# Changing a minibinder for DNA protection during starvation protein 2

The target is DNA protection during starvation protein 2: MTAVRSTLPDEARRVSCEALQDTLVDLLGLSLIGKQAHWNIVGPRFRSIHLQLDEVVSAARNFADTVAERSAALGVPPDGRPETIAKAFTLPAPKEGWVRDSDAVQVMVESLQDAIARLRERIDATEKADLVTQDLLIGITAELEKQRWMFDAENFPREG

The starting binder, our first template: GLDEEMRRLYRLMKATDDPAEIFAIYEGARGVLYAVEAQGLVLDPEVAEQLRESNRKYLAYLR

In silico complex, binder last:
């Protein structure tokens, strides 16, 4: 059965949809680790970090939908199945159990930093392939940079 | 048209080092890009290259 097809050349479509799929995995996984921390966080900064974690989750879920829909629009079915995420997701994640507020901040900063680095590579890769796909990745990158900065601001040690 | 607006935004992007202007010009350019996509149109190859240059400038600023 023929899926929805883009007017892009085959190679440009392949490059763009590889970037979109890799980004989808990162974003879906990021939403899961964000919620995991959100449910299990403890410590004196609980309220502020608990709420900030849901901001990341919300952004990641919205962007996941955007990249998945772009992949479908280009004629390549996106793959968000749990088994795909479990095999392919590699960003830093909180350990099981209770998560100290300082540990939640640290792991989220590391995960956001790694996700941003991957996105910047994909932005380069899609530059000549599909400017619309590239722009979606730029927008995601800008938001994740903002979120990382917000978590960085929470990561000040009280005594040094 | 849309090509003309994109060329205008490119000239503005080249002329500025002001962060607020860089962001505003980038947002304008992405608006034009999405309008082109929505109408099933294709940017002139020269305009597409200008957009790539503008995007590289914006990305360098994001760091």
């Amino acid at each position: 059965m023929t899926a929805v097809r883009s007017t892009l050349p085959d190679e440009a479509r392949r490059v763009s949809c590889e970037a979109l799929q890799d980004t989808l995995v990162d974003l879906l996984g990021l939403s899961l680790i964000g919620k995991q921390a959100h449910w299990n966080i403890v410590g004196p900064r609980f309220r502020s970090i608990h709420l900030q974690l849901d901001e990341v989750v919300s952004a990641a879920r919205n962007f996941a939908d955007t990249v998945a829909e772009r992949s479908a629009a280009l004629g390549v079915p996106p793959d968000g199945r749990p088994e795909t995420i479990a095999k392919a997701f590699t960003l830093p994640a909180p350990k099981e159990g209770w998560v100290r507020d300082s540990d939640a901040v640290q792991v989220m900063v590391e995960s956001l930093q790694d996700a941003i680095a991957r996105l910047r590579e994909r932005i380069d890769a899609t530059e000549k392939a599909d400017l619309v796909t590239q722009d979606l990745l730029i927008g995601i990158t800008a938001e994740l940079e903002k979120q990382r900065w917000m978590f960085d601001a929470e990561n000040f040690p009280r005594e040094g | 048209g849309l090509d003309e607006e994109m060329r205008r935004l490119y000239r503005l992007m080249k002329a500025t080092d002001d962060p607020a202007e860089i962001f505003a010009i980038y947002e304008g350019a992405r608006g034009v890009l999405y309008a082109v996509e929505a109408q099933g149109l294709v940017l002139d190859p020269e305009v597409a290259e200008q957009l790539r240059e503008s995007n590289r400038k914006y990305l360098a600023y994001l760091r």

Every structure and every effect of a change described here is a computational prediction, not a measurement.

## Phenylalanine in place of Leu62, tyrosine in place of Arg63

The binder's Leu62 rests on target Ala142, while Arg63 lies against the similarly charged target Arg120. Compared with the template, this pair of changes is predicted to reduce affinity. Tyr63 reaches target Arg120, Ala142 and Glu145, but Phe62 finds no stable partner, and the binder's Asn55 lets go of target Gln134 and Ile138. Those losses probably outweigh the gains.

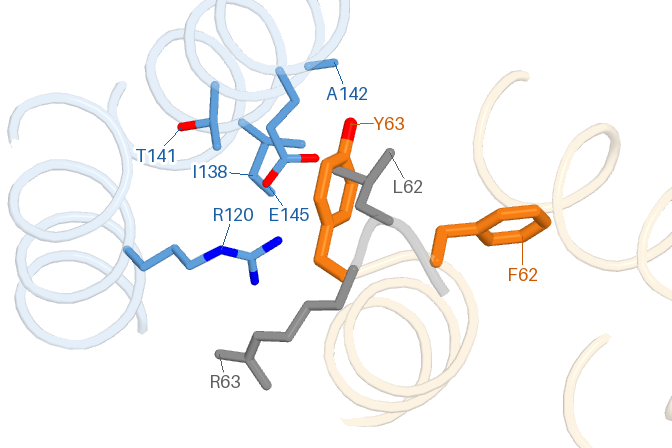
Phenylalanine in place of Leu62 and tyrosine in place of Arg63, with old side chains gray, new ones orange, and target Arg120, Ala142 and Glu145 blue. Only one of the repeated predictions is pictured each time, with dashes for its possible hydrogen bonds; the text goes by what most predictions agree on, which may be fewer bonds.

## Lysine in place of Leu59, phenylalanine in place of Leu62

Leu59, on the binder's third helix, nestles against target Ile123 and Ile138, and Leu62 meets target Ala142. With both replaced, the modelled grip loosens sharply. No reliable pose emerges, perhaps because lysine brings a charge onto a greasy patch.

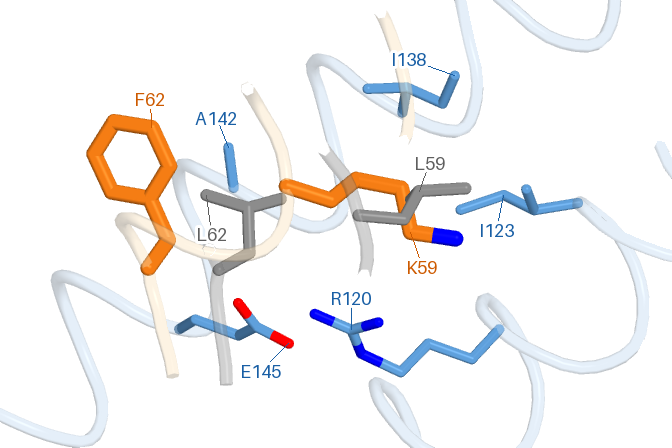
Lysine in place of Leu59 and phenylalanine in place of Leu62, with target Ile123, Ile138 and Ala142.

## Phenylalanine in place of Leu33, tryptophan in place of Leu59

Leu33, on the binder's second helix, touches target Leu131 and Val132, while Leu59 covers the two target isoleucines. This variant shows a large loss of predicted affinity against the template. Its placement is uncertain, and either ring may be too bulky for a leucine's space.

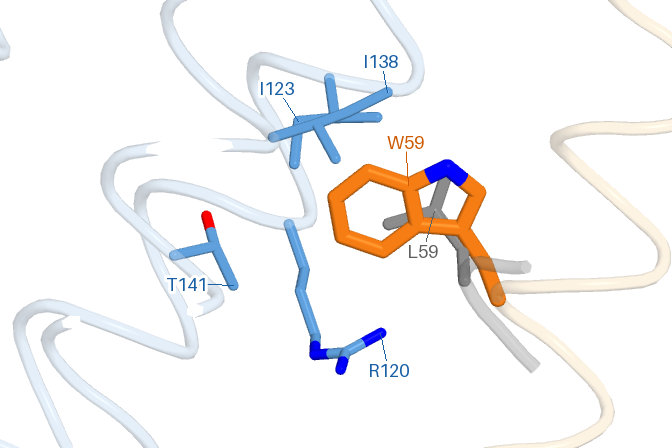
Tryptophan in place of Leu59, overlaid on the template's pose beside target Ile123 and Ile138.

## Serine in place of Tyr26, isoleucine in place of Glu37

On the second helix, Tyr26 hydrogen-bonds to target Asp135 and touches Ile138, while the binder's Glu37 forms a salt bridge with target Arg70. The variant is expected to be a far worse binder than the template. It has no dependable docked position, possibly because both polar links are removed at once.

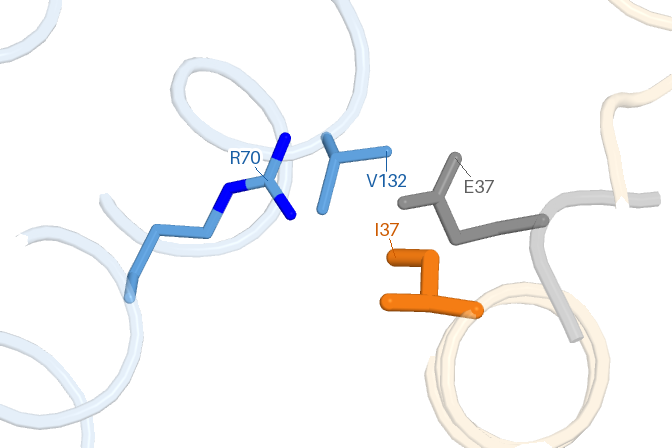
Isoleucine in place of Glu37, with target Arg70 and Val132.

## Aspartate in place of Arg30, tryptophan in place of Asn55

The binder's Arg30 pairs with target Asp135, and its Asn55 hydrogen-bonds to target Gln134 while touching Ile138. Predicted binding goes down steeply, leaving no trustworthy pose. Aspartate could repel target Asp135, and tryptophan could crowd the interface, but their effects cannot be separated.

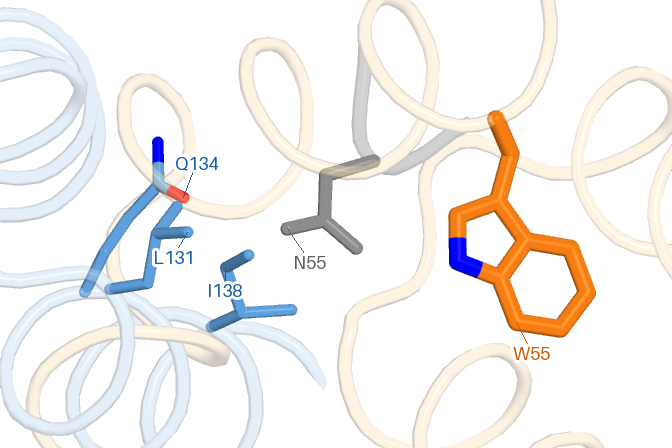
Tryptophan in place of Asn55, overlaid on the template's pose near target Leu131, Gln134 and Ile138.

## Aspartate in place of Leu62, tyrosine in place of Arg63

At the binder's tip, Leu62 and Arg63 touch target Ala142 and Arg120 respectively. These changes are predicted to lower affinity relative to the template. Both new residues bond with target Arg120, but Asp62 also sits near the negative target Glu145, and the binder's Asn55 loses its hydrogen bond. The repulsion and the lost bond may explain the decline.

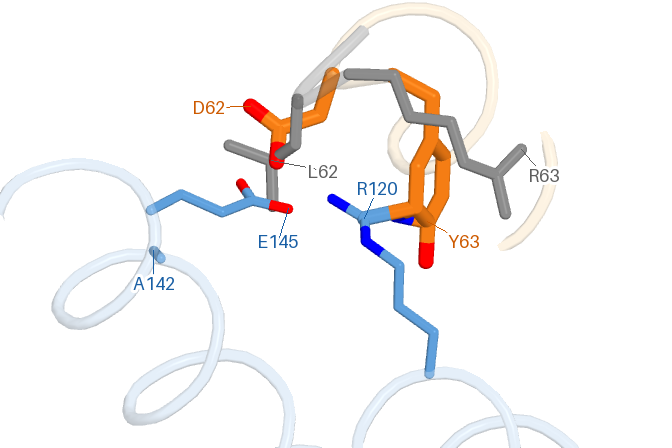
Aspartate in place of Leu62 and tyrosine in place of Arg63, with target Arg120, Ala142 and Glu145.

## Glutamine in place of Leu59

Here the binder changes only at Leu59, the partner of target Ile123 and Ile138. Its computed grip becomes much looser, with no convincing pose. Glutamine is close to leucine in size but polar, which suggests that this patch needs a hydrophobic side chain.

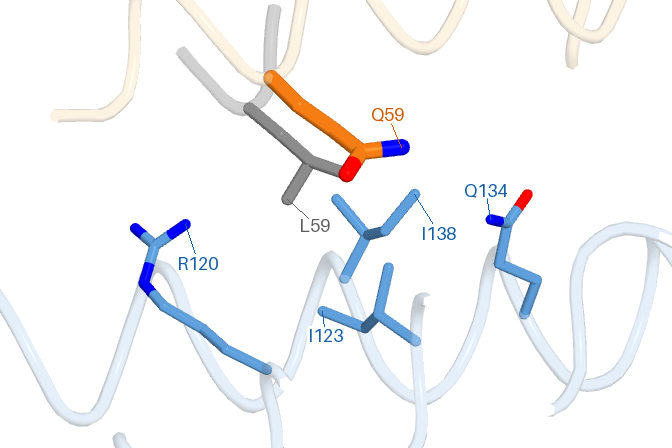
Glutamine in place of Leu59, with target Arg120, Ile123, Gln134 and Ile138.

## Glutamate in place of Ala48, arginine in place of Asn55

On the third helix, Ala48 just grazes target Leu131, and Asn55 sits against target Gln134 and Ile138. Next to the template, this variant shows a heavy loss of predicted affinity. It cannot be placed with confidence. Long, charged side chains may fit poorly where short ones sat.

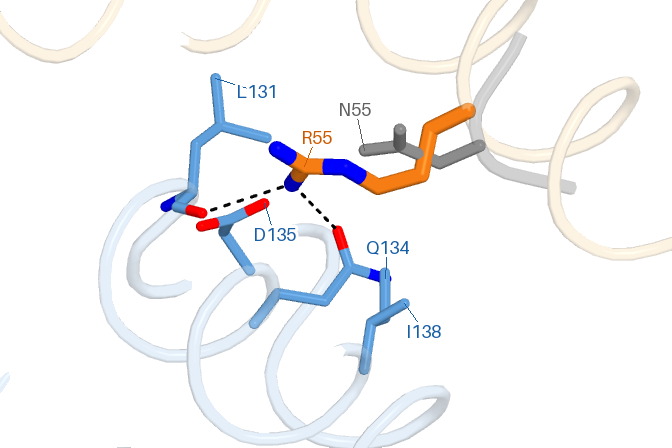
Arginine in place of Asn55, with target Leu131, Gln134, Asp135 and Ile138.

## Arginine in place of Tyr34

The binder's Tyr34 leans on target Val132 and hydrogen-bonds to Asp135. The arginine variant is predicted to be about as good a binder as the template. Arg34 forms a salt bridge with target Asp135, which plausibly offsets the lost tyrosine contacts. The change is not kept, so the starting design remains the template.

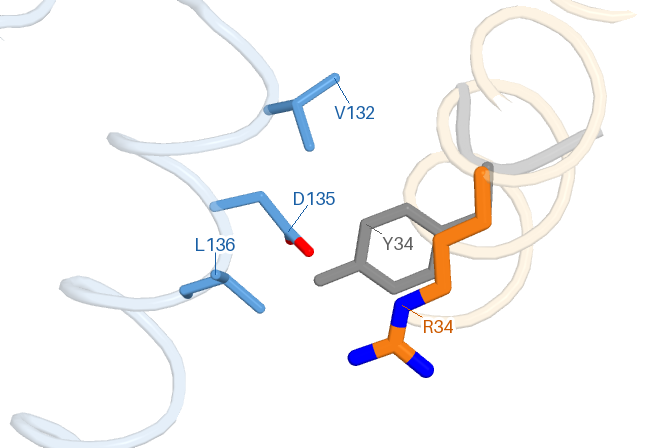
Arginine in place of Tyr34, with target Val132, Asp135 and Leu136.

## Glutamate in place of Tyr34, tryptophan in place of Arg63

In the template, Tyr34 bonds to target Asp135 and Arg63 lies along target Arg120. Modelled binding falls a long way, and no clear pose is found. Repulsion between glutamate and target Asp135 is a reasonable suspect, though the tryptophan may contribute.

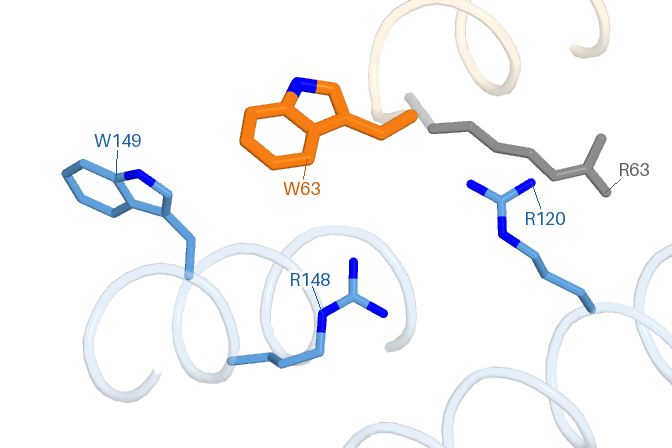
Tryptophan in place of Arg63, with target Arg120, Arg148 and Trp149.

## Aspartate in place of Glu37, proline in place of Asp44

The binder's Glu37 contacts target Arg70 and Val132, while Asp44, in the loop after the second helix, has no lasting partner. Together, the changes are predicted to enhance affinity, and this variant becomes the template.

Asp37 pairs with target Arg5 instead of Arg70, and Pro44 rests on target Met1 and Thr2. The binder's Asp3, Gly40 and Leu41 also take hold of this N-terminal tail. The added surface probably explains the gain, although neither change can be credited alone.

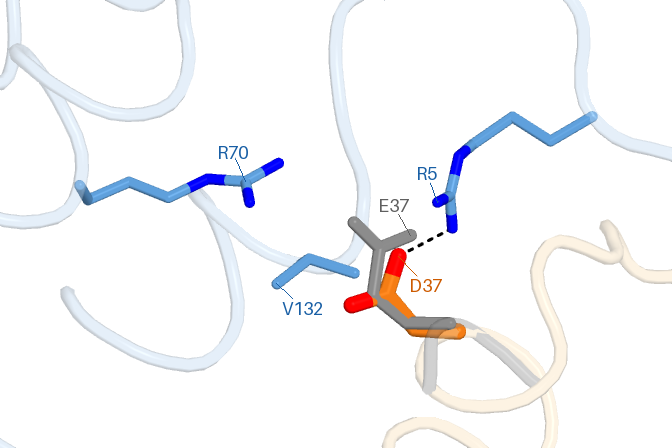
Aspartate in place of Glu37, with target Arg5, Arg70 and Val132.

## Phenylalanine in place of Leu43, glutamate in place of Ala60

Neither Leu43 in the binder's loop nor Ala60 on its third helix consistently touches the target. With both changed, the predicted grip tightens, and the pair joins the template. Phe43 only brushes target Thr2, Glu60 has no regular partner, and the binder's Leu33 now reaches target Asp135. These small differences do not clearly explain the improvement.

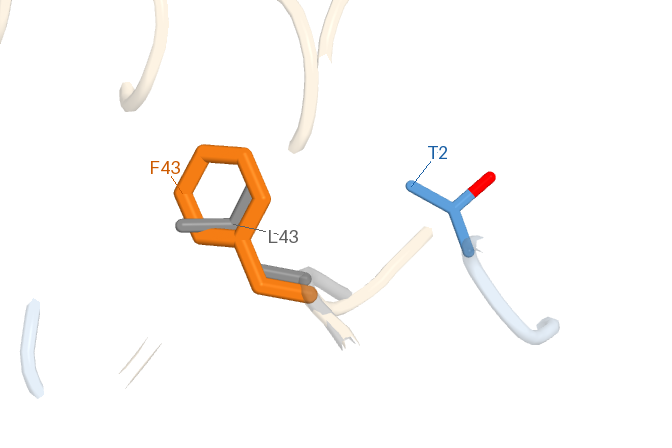
Phenylalanine in place of Leu43, with target Thr2.

## Methionine in place of Arg52, isoleucine in place of Leu59

The binder's Arg52 lies across target Glu127 and Lys128, hydrogen-bonding to the Glu127 backbone, while Leu59 covers target Ile123 and Ile138. The variant shows a large drop in computed affinity from the template. Ile59 keeps leucine's partners, but Met52 cannot make arginine's hydrogen bond, and the binder's Asp37 releases target Arg5. The missing polar links may be responsible, though isoleucine's shape could also matter.

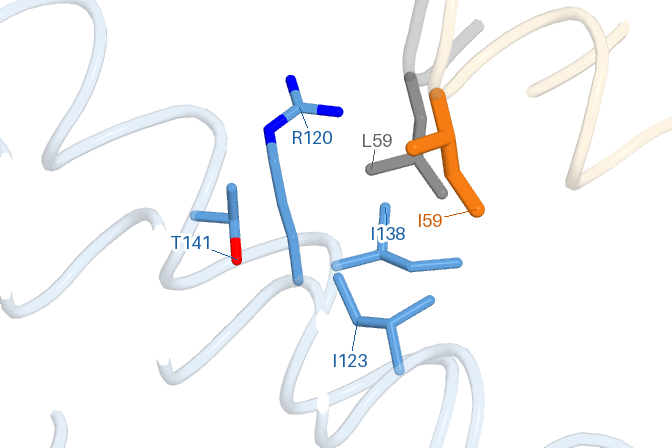
Isoleucine in place of Leu59, with target Arg120, Ile123 and Ile138.

## Lysine in place of Tyr26

The binder's Tyr26 offers a hydrogen bond to target Asp135 and, in the starting design, touches Ile138. The lysine variant is expected to be a better binder than the template, and it is carried forward. Lys26 forms a salt bridge with target Asp135, suggesting that a positive charge serves better here than an aromatic ring.

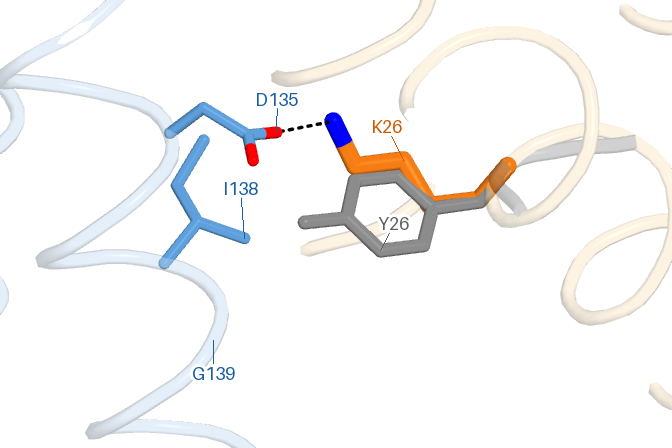
Lysine in place of Tyr26, with target Asp135, Ile138 and Gly139.

## Methionine in place of Leu41, tryptophan in place of Ala48

Leu41, in the binder's loop, lies along target Thr2, Ala3 and Val4, and Ala48 skims target Leu131. Predicted binding goes down sharply, with no reliable structure to inspect. Tryptophan may be too large for alanine's space, or methionine may hold the tail less well.

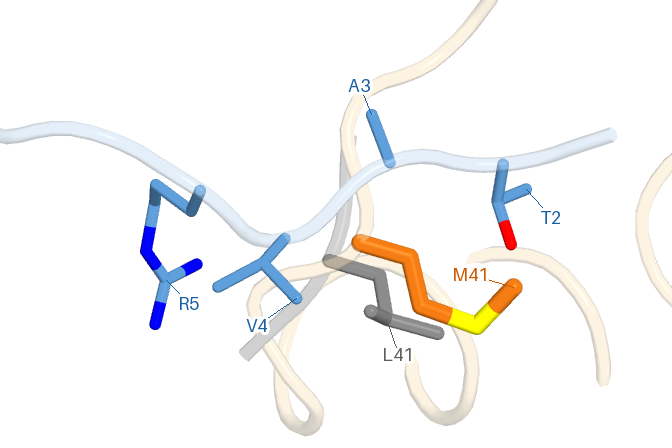
Methionine in place of Leu41, overlaid on the template's pose beside target Thr2, Ala3, Val4 and Arg5.

## Serine in place of Asp37, lysine in place of Arg52

The binder's Asp37 holds target Arg5, and its Arg52 bonds to the backbone of target Glu127. These changes are predicted to reduce affinity greatly, so the template stands. The binder shifts, with Ser37 barely reaching target Val132 and Lys52 touching target Glu127 and Leu131 without the hydrogen bond. Several loop contacts with the tail also vanish, suggesting that one or both old residues help anchor the pose.

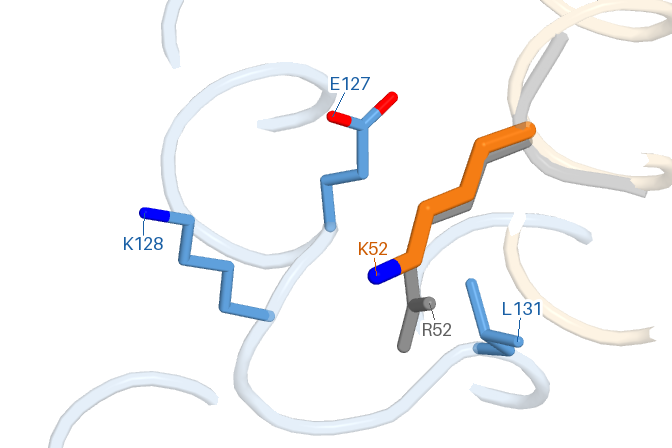
Lysine in place of Arg52, with target Glu127, Lys128 and Leu131.

## The resulting design

The best design carries Lys26, Asp37, Phe43, Pro44 and Glu60, and is predicted to bind far better than the start, with a confidently modelled interface.

Its sequence: GLDEEMRRLYRLMKATDDPAEIFAIKEGARGVLYAVDAQGLVFPPEVAEQLRESNRKYLEYLR

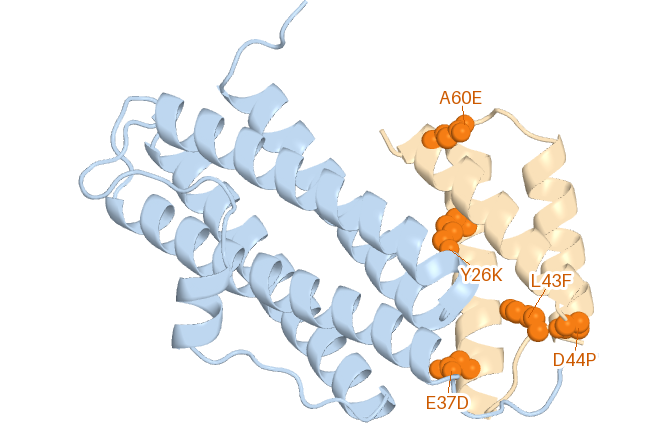
The whole final complex, with the target pale blue, the binder pale orange and the side chains that differ from the start as orange spheres.

## What this target wants from a binder

The predictions favor positive charges and hydrogen-bond donors around target Asp135: lysine at binder position 26, arginine at 30, and tyrosine or arginine at 34. They also favor leucine at 59 against target Ile123 and Ile138, and probably at 33 against target Leu131 and Val132. On the binder's third helix, Arg52 and Asn55 supply hydrogen bonds that appear worth keeping. Asp37 and Pro44, taken together, extend the interface to the target's N-terminal tail, while Phe43 and Glu60 help as a pair for unclear reasons.

The clearest thing to avoid is a polar side chain at binder position 59. Evidence from paired changes, which is less certain, also argues against acids facing target Asp135, large side chains at binder positions 48 and 55, and replacing Leu62 with a ring or an acid.